Binding this site means solving two problems at once. Helices on the target present a run of acids (Glu8, Glu16, Asp24, Glu27 and Glu31), with Asp37 on a neighbouring strand, and all of them call for positive charge or hydrogen bonds. Among them lie greasy side chains such as Ile12 and Ile15, which give water-avoiding side chains somewhere to settle. A binder has to serve both without putting the wrong chemistry against either.

The target is the DUF3194 domain-containing protein from Thermoprotei, and the sequence may be one domain of it. The binder is an antibody Fv, numbered sequentially along each chain. All structures and outcomes here are computed, not measured, so experiments might show something different.

Target sequence: MQVKKIAENQKIKTIETTSNAISDFLETYVEKGLLKDYEISVNLSDDWPYTLDIEIICNPSPLASKELINDIIEKALSLGFEKAKEIFSEIGLIEV

Starting binder: VH: EVQLVESGGGLVQPGGSLRLSCAASGFTLRSYYTHWVRQAPGKGLEWVAAIRTRAGTTYYADSVKGRFTISADTSKNTAYLQMNSLRAEDTAVYYCSRSRKNQPLDVWGQGTLVTVSS VL: DIQMTQSPSSLSASVGDRVTITCRASQDINIKLAWYQQKPGKAPKLLIYSIVLLHSGVPSRFSGSRSGTDFTLTISSLQPEDFATYYCQQSWNYPWTFGQGTKVEIK

In the starting model, the heavy-chain covered the acidic helix and the strand through Asp24, Val30, Glu31 and Asp37. The light-chain sat over Asn9, Ile12 and Glu16. Each trial below altered the parent sequence, meaning the best design so far.

## Trial 1: heavy-chain 52 and 54, light-chain 50

The changes were heavy-chain p.Arg52Leu and p.Arg54Tyr, both in CDR-H2, with light-chain p.Ser50Ala in CDR-L2. Together they were predicted to bind about as well as the parent sequence, which stayed in place. Heavy-chain Arg54 had hydrogen-bonded to the backbone of target Val30; Tyr54 bonded to Glu27 instead and rested against Val30 and Glu31. Light-chain Ala50 still touched Glu16 but lost the serine's hydrogen bond. Position 52 made only marginal contact either way. Gains and losses may simply have offset each other.

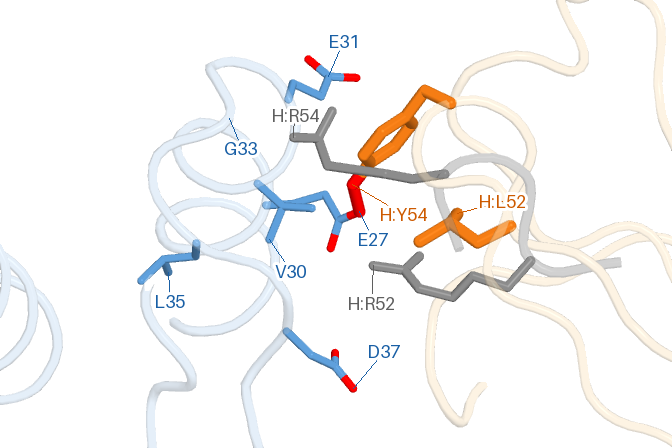
Heavy-chain p.Arg54Tyr and p.Arg52Leu near target Glu27, Val30, Glu31 and Asp37, with old side chains gray, new ones orange and target residues blue. The close-ups each come from a single predicted structure, whose polar contacts are dashed; a bond that most other predictions lack is treated as absent in the text.

## Trial 2: heavy-chain 101

Heavy-chain p.Lys101Arg, in CDR-H3, matched the parent sequence in silico and was not carried forward. Lys101 had formed salt bridges with target Asp37 and Glu39 while lying against Tyr38. Arg101 kept both salt bridges and added a hydrogen bond to the backbone of Tyr38. Both side chains are positively charged, which probably explains why the swap mattered so little.

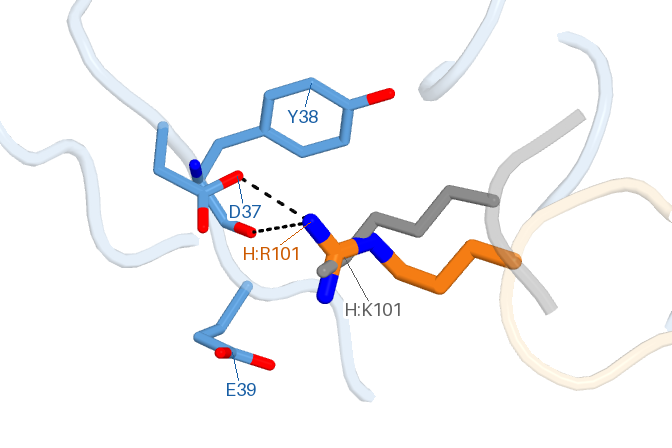
Heavy-chain p.Lys101Arg beside target Asp37, Tyr38 and Glu39.

## Trial 3: light-chain 50

Light-chain p.Ser50Ile was predicted to bind far worse than the parent sequence, which was kept. Ser50, in CDR-L2, had hydrogen-bonded to target Glu16. With isoleucine there, the model no longer settled on a reliable placement, so there are no new contacts to read. Losing the hydrogen bond is not enough of an explanation, because alanine lost it too in the first trial's level result. A side chain both bulky and nonpolar may be what suits this acidic spot poorly.

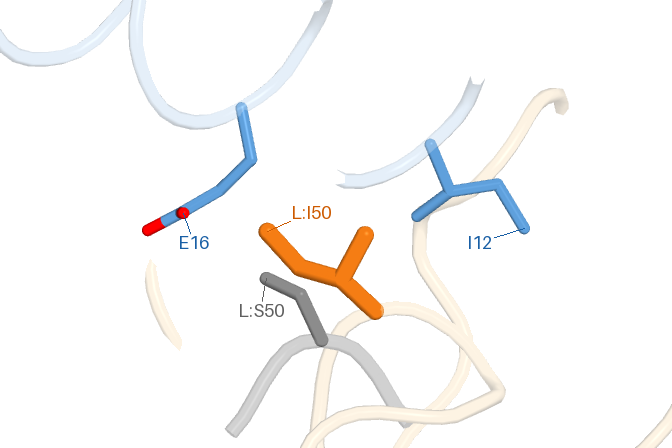
Light-chain p.Ser50Ile near target Ile12 and Glu16.

## Trial 4: heavy-chain 101, light-chain 50 and 53

Here heavy-chain p.Lys101Arg was combined with light-chain p.Ser50Glu and p.Leu53Phe. The trio was predicted to bind no better and no worse than the parent sequence, so nothing was adopted. Arg101 held its salt bridge with target Asp37 and bonded to Tyr38. Glu50 put a negative charge close to Glu16, normally an unfavourable pairing, and Phe53 lay on Ile12 and Lys13. The binder also shifted, losing heavy-chain contacts with Asp24, Asn20 and the Val30 backbone while gaining others at Asp37, Val42 and Asn43. The contacts do not show which change mattered.

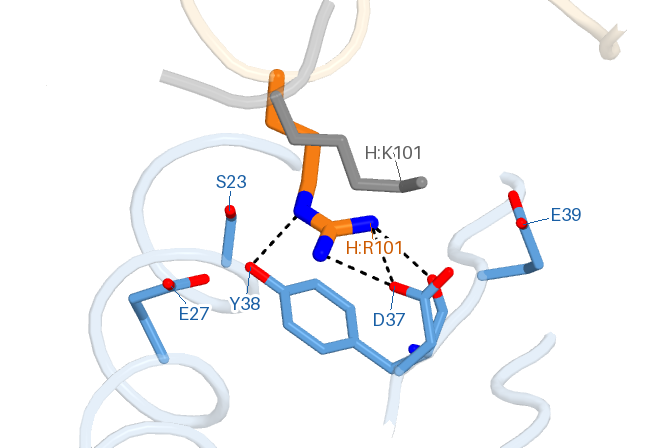
Heavy-chain p.Lys101Arg from this trial, near target Asp37, Tyr38 and Glu39.

## Trial 5: light-chain 53

Light-chain p.Leu53Pro outperformed the parent sequence in silico and became the new parent. Leu53, in CDR-L2, had rested on target Lys13 and Glu16, whereas Pro53 made only slight contact with Glu16. The whole binder shifted. Heavy-chain Tyr33 and Tyr59 gained hydrogen bonds to Asp37, and Arg54 gained one to the backbone of Glu31. In exchange, heavy-chain Arg100 lost its salt bridge with Asp24, and light-chain Lys32 lost its own with Glu16. The new polar contacts at Asp37 may account for the gain, since proline itself touched so little.

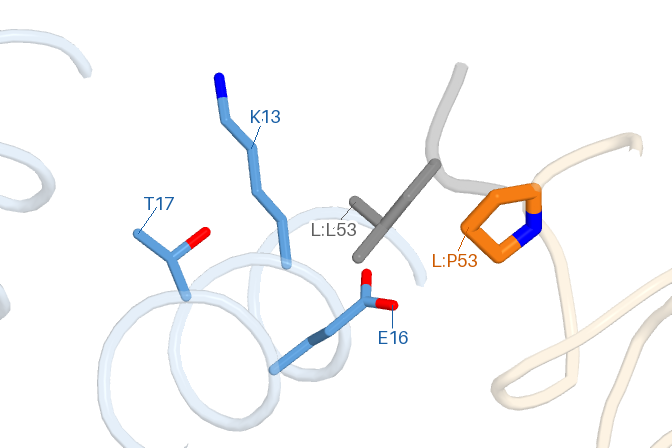
Light-chain p.Leu53Pro near target Lys13 and Glu16.

## Trial 6: heavy-chain 30, light-chain 51

Heavy-chain p.Arg30Tyr, in CDR-H1, was paired with light-chain p.Ile51Lys, in CDR-L2. The pair was predicted to bind far worse, and the parent sequence stayed. Tyr30 actually gained a hydrogen bond to target Glu31. Ile51, however, had sat against Ile12, and Lys51 ended up only grazing Glu8. Swapping a greasy side chain for a charged one at a greasy contact is a plausible cause, though the pairing leaves it unproven.

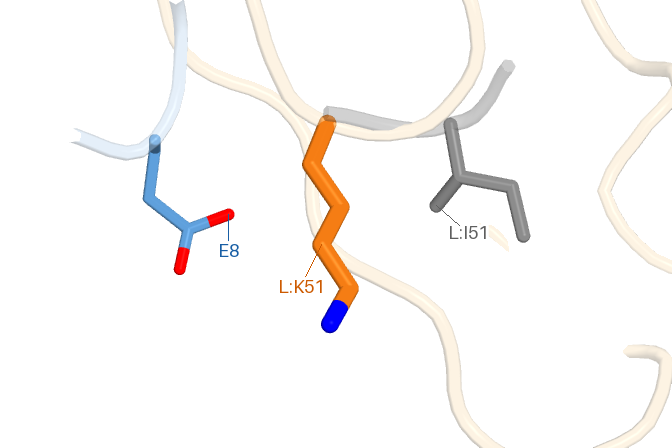
Light-chain p.Ile51Lys near target Glu8, with the old binder laid onto the new pose.

## Trial 7: light-chain 30 and 31

Light-chain p.Asn30Ala and p.Ile31Leu, neighbours in CDR-L1, were predicted to bind worse than the parent sequence and were dropped. Asn30 had hydrogen-bonded to target Asn43 and to the backbone of Val42; Ala30 made no lasting contact. Leu31 kept all of isoleucine's contacts with Ile12, Ile15 and Glu16. That points towards the lost polar group at position 30, but the changes were never separated, and several heavy-chain contacts moved as well.

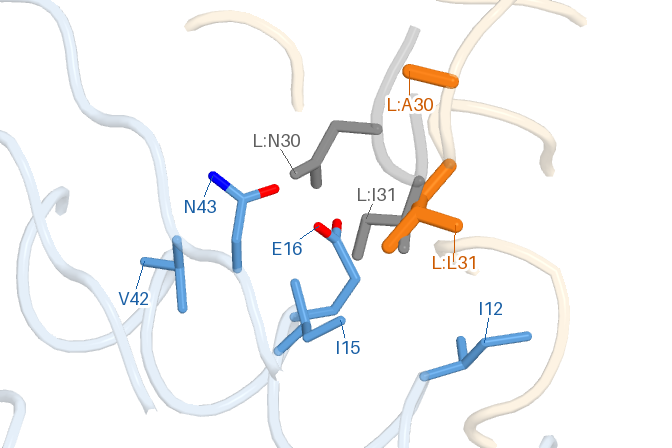
Light-chain p.Ile31Leu and p.Asn30Ala near target Ile12, Ile15, Glu16, Val42 and Asn43.

## Trial 8: heavy-chain 54

Heavy-chain p.Arg54Lys was predicted to bind on a par with the parent sequence, which was retained. Arg54 had rested against target Val30 and Glu31 and hydrogen-bonded to the backbone of Glu31. Lys54 kept the packing but not that bond. The positive charge near Glu31 survived, which may be why the loss made no clear difference.

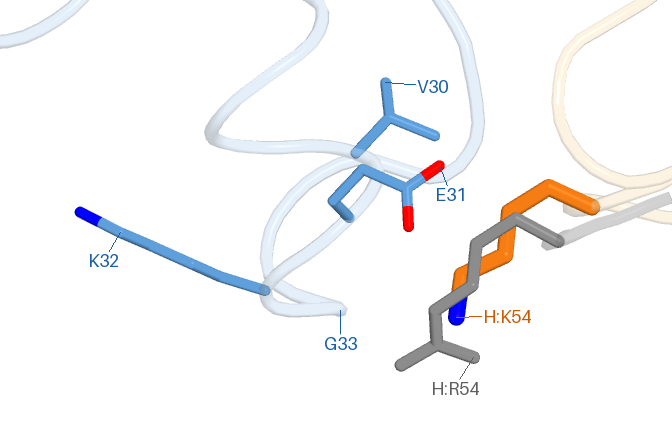
Heavy-chain p.Arg54Lys near target Val30 and Glu31.

## Trial 9: heavy-chain 101, light-chain 32

Heavy-chain p.Lys101Tyr and light-chain p.Lys32Pro together underperformed the parent sequence in silico, so neither was kept. Lys101 had held salt bridges with target Asp37 and Glu39. Tyr101 packed on Tyr38, Glu39 and Ile40 and bonded to the backbone of Ile40, but, being uncharged, it could not replace those salt bridges. Light-chain Lys32 had only brushed Ser19, and Pro32 made no lasting contact. The lost charge at 101 is the likelier reason, though not an isolated one.

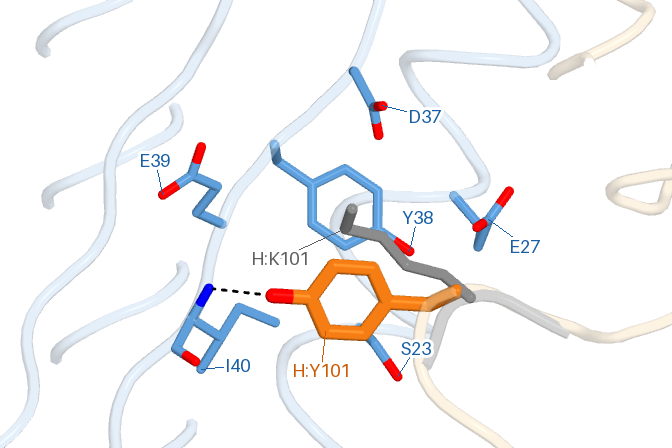
Heavy-chain p.Lys101Tyr near target Asp37, Tyr38, Glu39 and Ile40.

## Trial 10: heavy-chain 33 and 52

Heavy-chain p.Tyr33Asn, in CDR-H1, and p.Arg52Lys, in CDR-H2, were predicted to bind about equally to the parent sequence, which carried on unchanged. Tyr33 had hydrogen-bonded to target Asp37, and Asn33 made no steady contact. Arg52 had paired with Glu27; Lys52 paired with Asp37 instead, while heavy-chain Arg54 took up a salt bridge with Glu27. Basic side chains seem to have traded acidic partners, which could explain the even result.

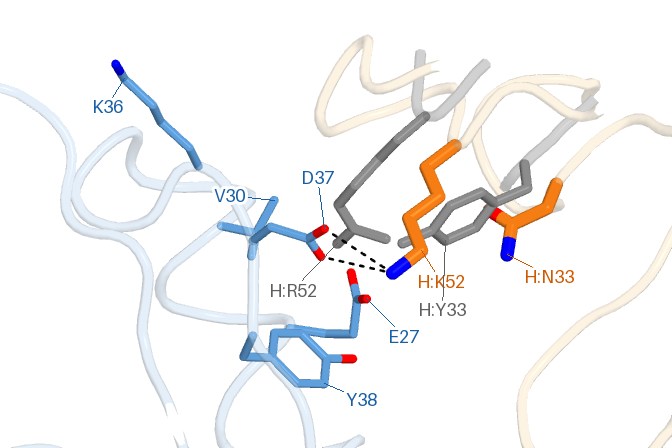
Heavy-chain p.Arg52Lys and p.Tyr33Asn near target Glu27 and Asp37.

## Trial 11: heavy-chain 101, light-chain 50

Heavy-chain p.Lys101Trp and light-chain p.Ser50Pro were predicted to bind far worse than the parent sequence and went no further. Before the changes, Lys101 bridged target Asp37 and Glu39, and Ser50 hydrogen-bonded to Glu16. Afterwards the model gave no trustworthy placement for either new residue. Tryptophan lacks lysine's charge, and proline's side chain cannot form serine's hydrogen bond, so either could have contributed.

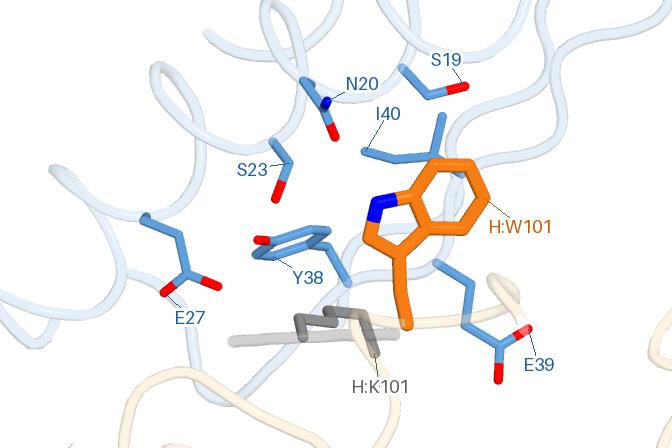
Heavy-chain p.Lys101Trp near target Tyr38, Glu39 and Ile40.

## Trial 12: heavy-chain 30, 31 and 101

Heavy-chain p.Arg30Glu and p.Ser31Tyr, in CDR-H1, joined p.Lys101Glu in CDR-H3. As a set they were predicted to bind worse, leaving the parent sequence in place. Tyr31 packed on target Glu31, but Glu30 made no steady contact. Glu101 kept only its packing on Tyr38, having lost the salt bridges with Asp37 and Glu39. A negative charge facing acids is a reasonable suspect, although the three changes cannot be told apart.

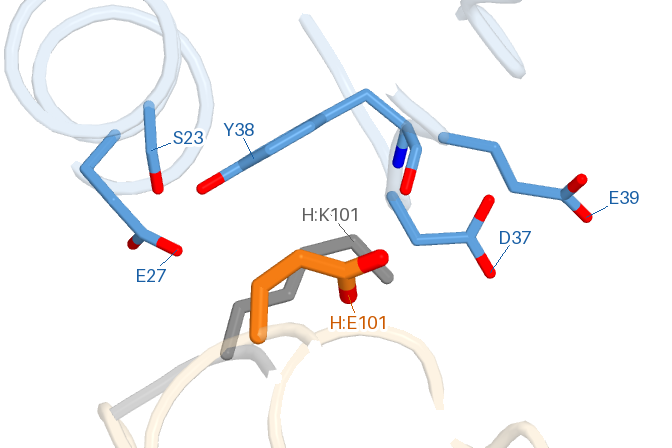
Heavy-chain p.Lys101Glu near target Asp37, Tyr38 and Glu39.

## Trial 13: heavy-chain 30 and 103

Heavy-chain p.Arg30Ser, in CDR-H1, and p.Gln103Arg, in CDR-H3, were predicted to bind better together, and both were carried forward. The contacts do not explain why. Arg30 had only grazed target Glu31, and Ser30 made no steady contact. Gln103 had hydrogen-bonded to Asn20, yet Arg103 showed no lasting contact in its place.

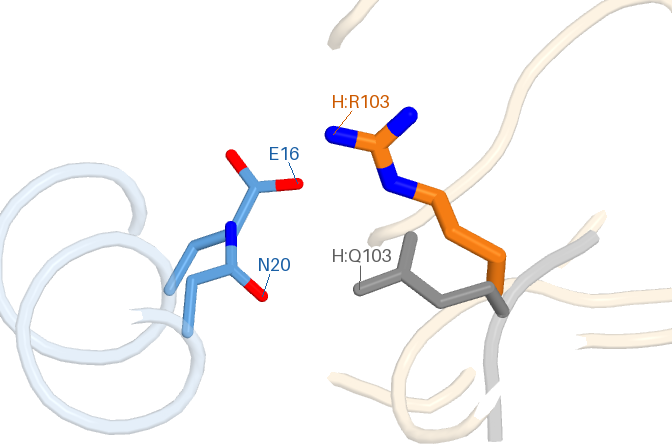
Heavy-chain p.Gln103Arg near target Glu16 and Asn20.

## Trial 14: heavy-chain 54, light-chain 49 and 53

Heavy-chain p.Arg54Lys was combined with light-chain p.Tyr49Arg, in the framework, and p.Pro53Leu, in CDR-L2. The trio outperformed the parent sequence in silico and replaced it. Tyr49 had barely met target Glu16; Arg49 packed on it and formed a salt bridge. Leu53 returned to rest on Lys13, Lys54 still packed on Glu31, and heavy-chain Arg103 now bonded to Asn20. The opposite charges at Arg49 and Glu16 offer a sensible explanation, but the trial did not isolate them.

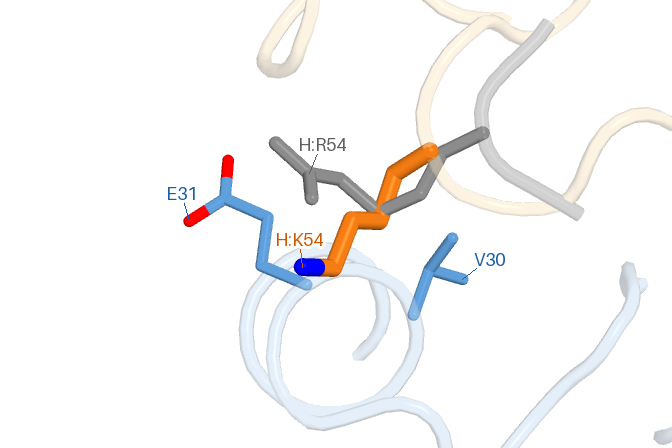
Heavy-chain p.Arg54Lys near target Val30 and Glu31.

## Trial 15: heavy-chain 33, light-chain 52

Heavy-chain p.Tyr33Asp, in CDR-H1, and light-chain p.Val52Ala, in CDR-L2, were predicted to bind better than the parent sequence and were adopted. At the changed positions, contact shrank: Asp33 lost tyrosine's hydrogen bond to target Asp37, and Ala52 only skimmed Asn9 and Ile12, where valine had packed. Elsewhere, heavy-chain Arg52 gained a salt bridge with Asp37, and Asn102 bonded to the backbone of Ser19, while Lys101 lost its salt bridge with Glu39. The new Arg52 pairing may have helped, but the contacts leave much of the gain unexplained.

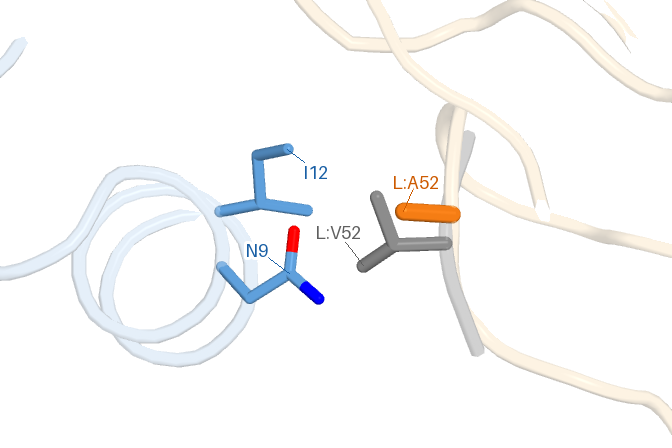
Light-chain p.Val52Ala near target Asn9 and Ile12.

## The final design

The design from Trial 15 was the best overall, predicted to bind far better than the starting binder. It carries heavy-chain Ser30, Asp33, Lys54 and Arg103, and light-chain Arg49 and Ala52; light-chain position 53 is leucine again, as at the start.

Final binder: VH: EVQLVESGGGLVQPGGSLRLSCAASGFTLSSYDTHWVRQAPGKGLEWVAAIRTKAGTTYYADSVKGRFTISADTSKNTAYLQMNSLRAEDTAVYYCSRSRKNRPLDVWGQGTLVTVSS VL: DIQMTQSPSSLSASVGDRVTITCRASQDINIKLAWYQQKPGKAPKLLIRSIALLHSGVPSRFSGSRSGTDFTLTISSLQPEDFATYYCQQSWNYPWTFGQGTKVEIK

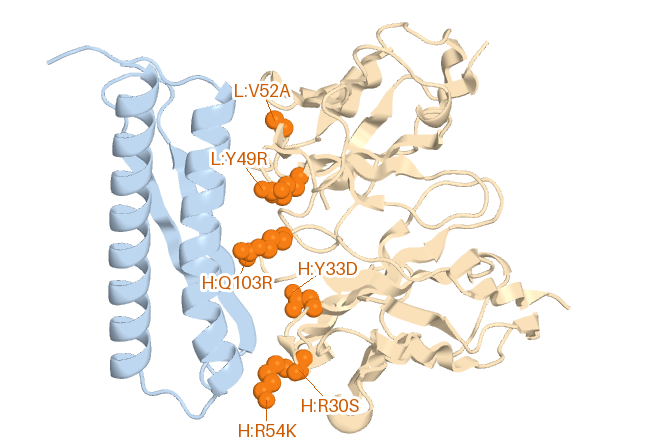
The whole final complex, with the target pale blue, the binder pale orange and the side chains that differ from the start as orange spheres.

## What this target wants from a binder

The predictions favor positive charge where the heavy-chain meets the target's acids. Position 101 is the clearest case: lysine and arginine were level, while tyrosine, tryptophan and glutamate each appeared in a losing combination. In the final model, Lys101 and Arg52 pair with Asp37, Arg52 also pairs with Glu27, and Arg103 pairs with Asp24. At position 54, lysine and arginine were interchangeable when tested alone.

On the light-chain, the predictions favor a greasy residue at 31 and 51, against Ile12, and asparagine at 30, bonding to the strand at Val42 and Asn43. Arg49 suits Glu16, though it was tested only in company. Serine remains the safe choice at 50: isoleucine alone was predicted to be far worse, and proline was part of another large loss. Position 53 depends on its surroundings, since proline beat leucine in one background and leucine returned within a winning set in another.

The things to avoid are losing the positive charge at heavy-chain 101, placing a bulky nonpolar side chain at light-chain 50 and, more tentatively, putting a charge at light-chain 51. The gains involving heavy-chain Ser30 and Asp33 and light-chain Ala52 came in pairs that the contacts do not fully explain, so they are better treated as leads than as rules.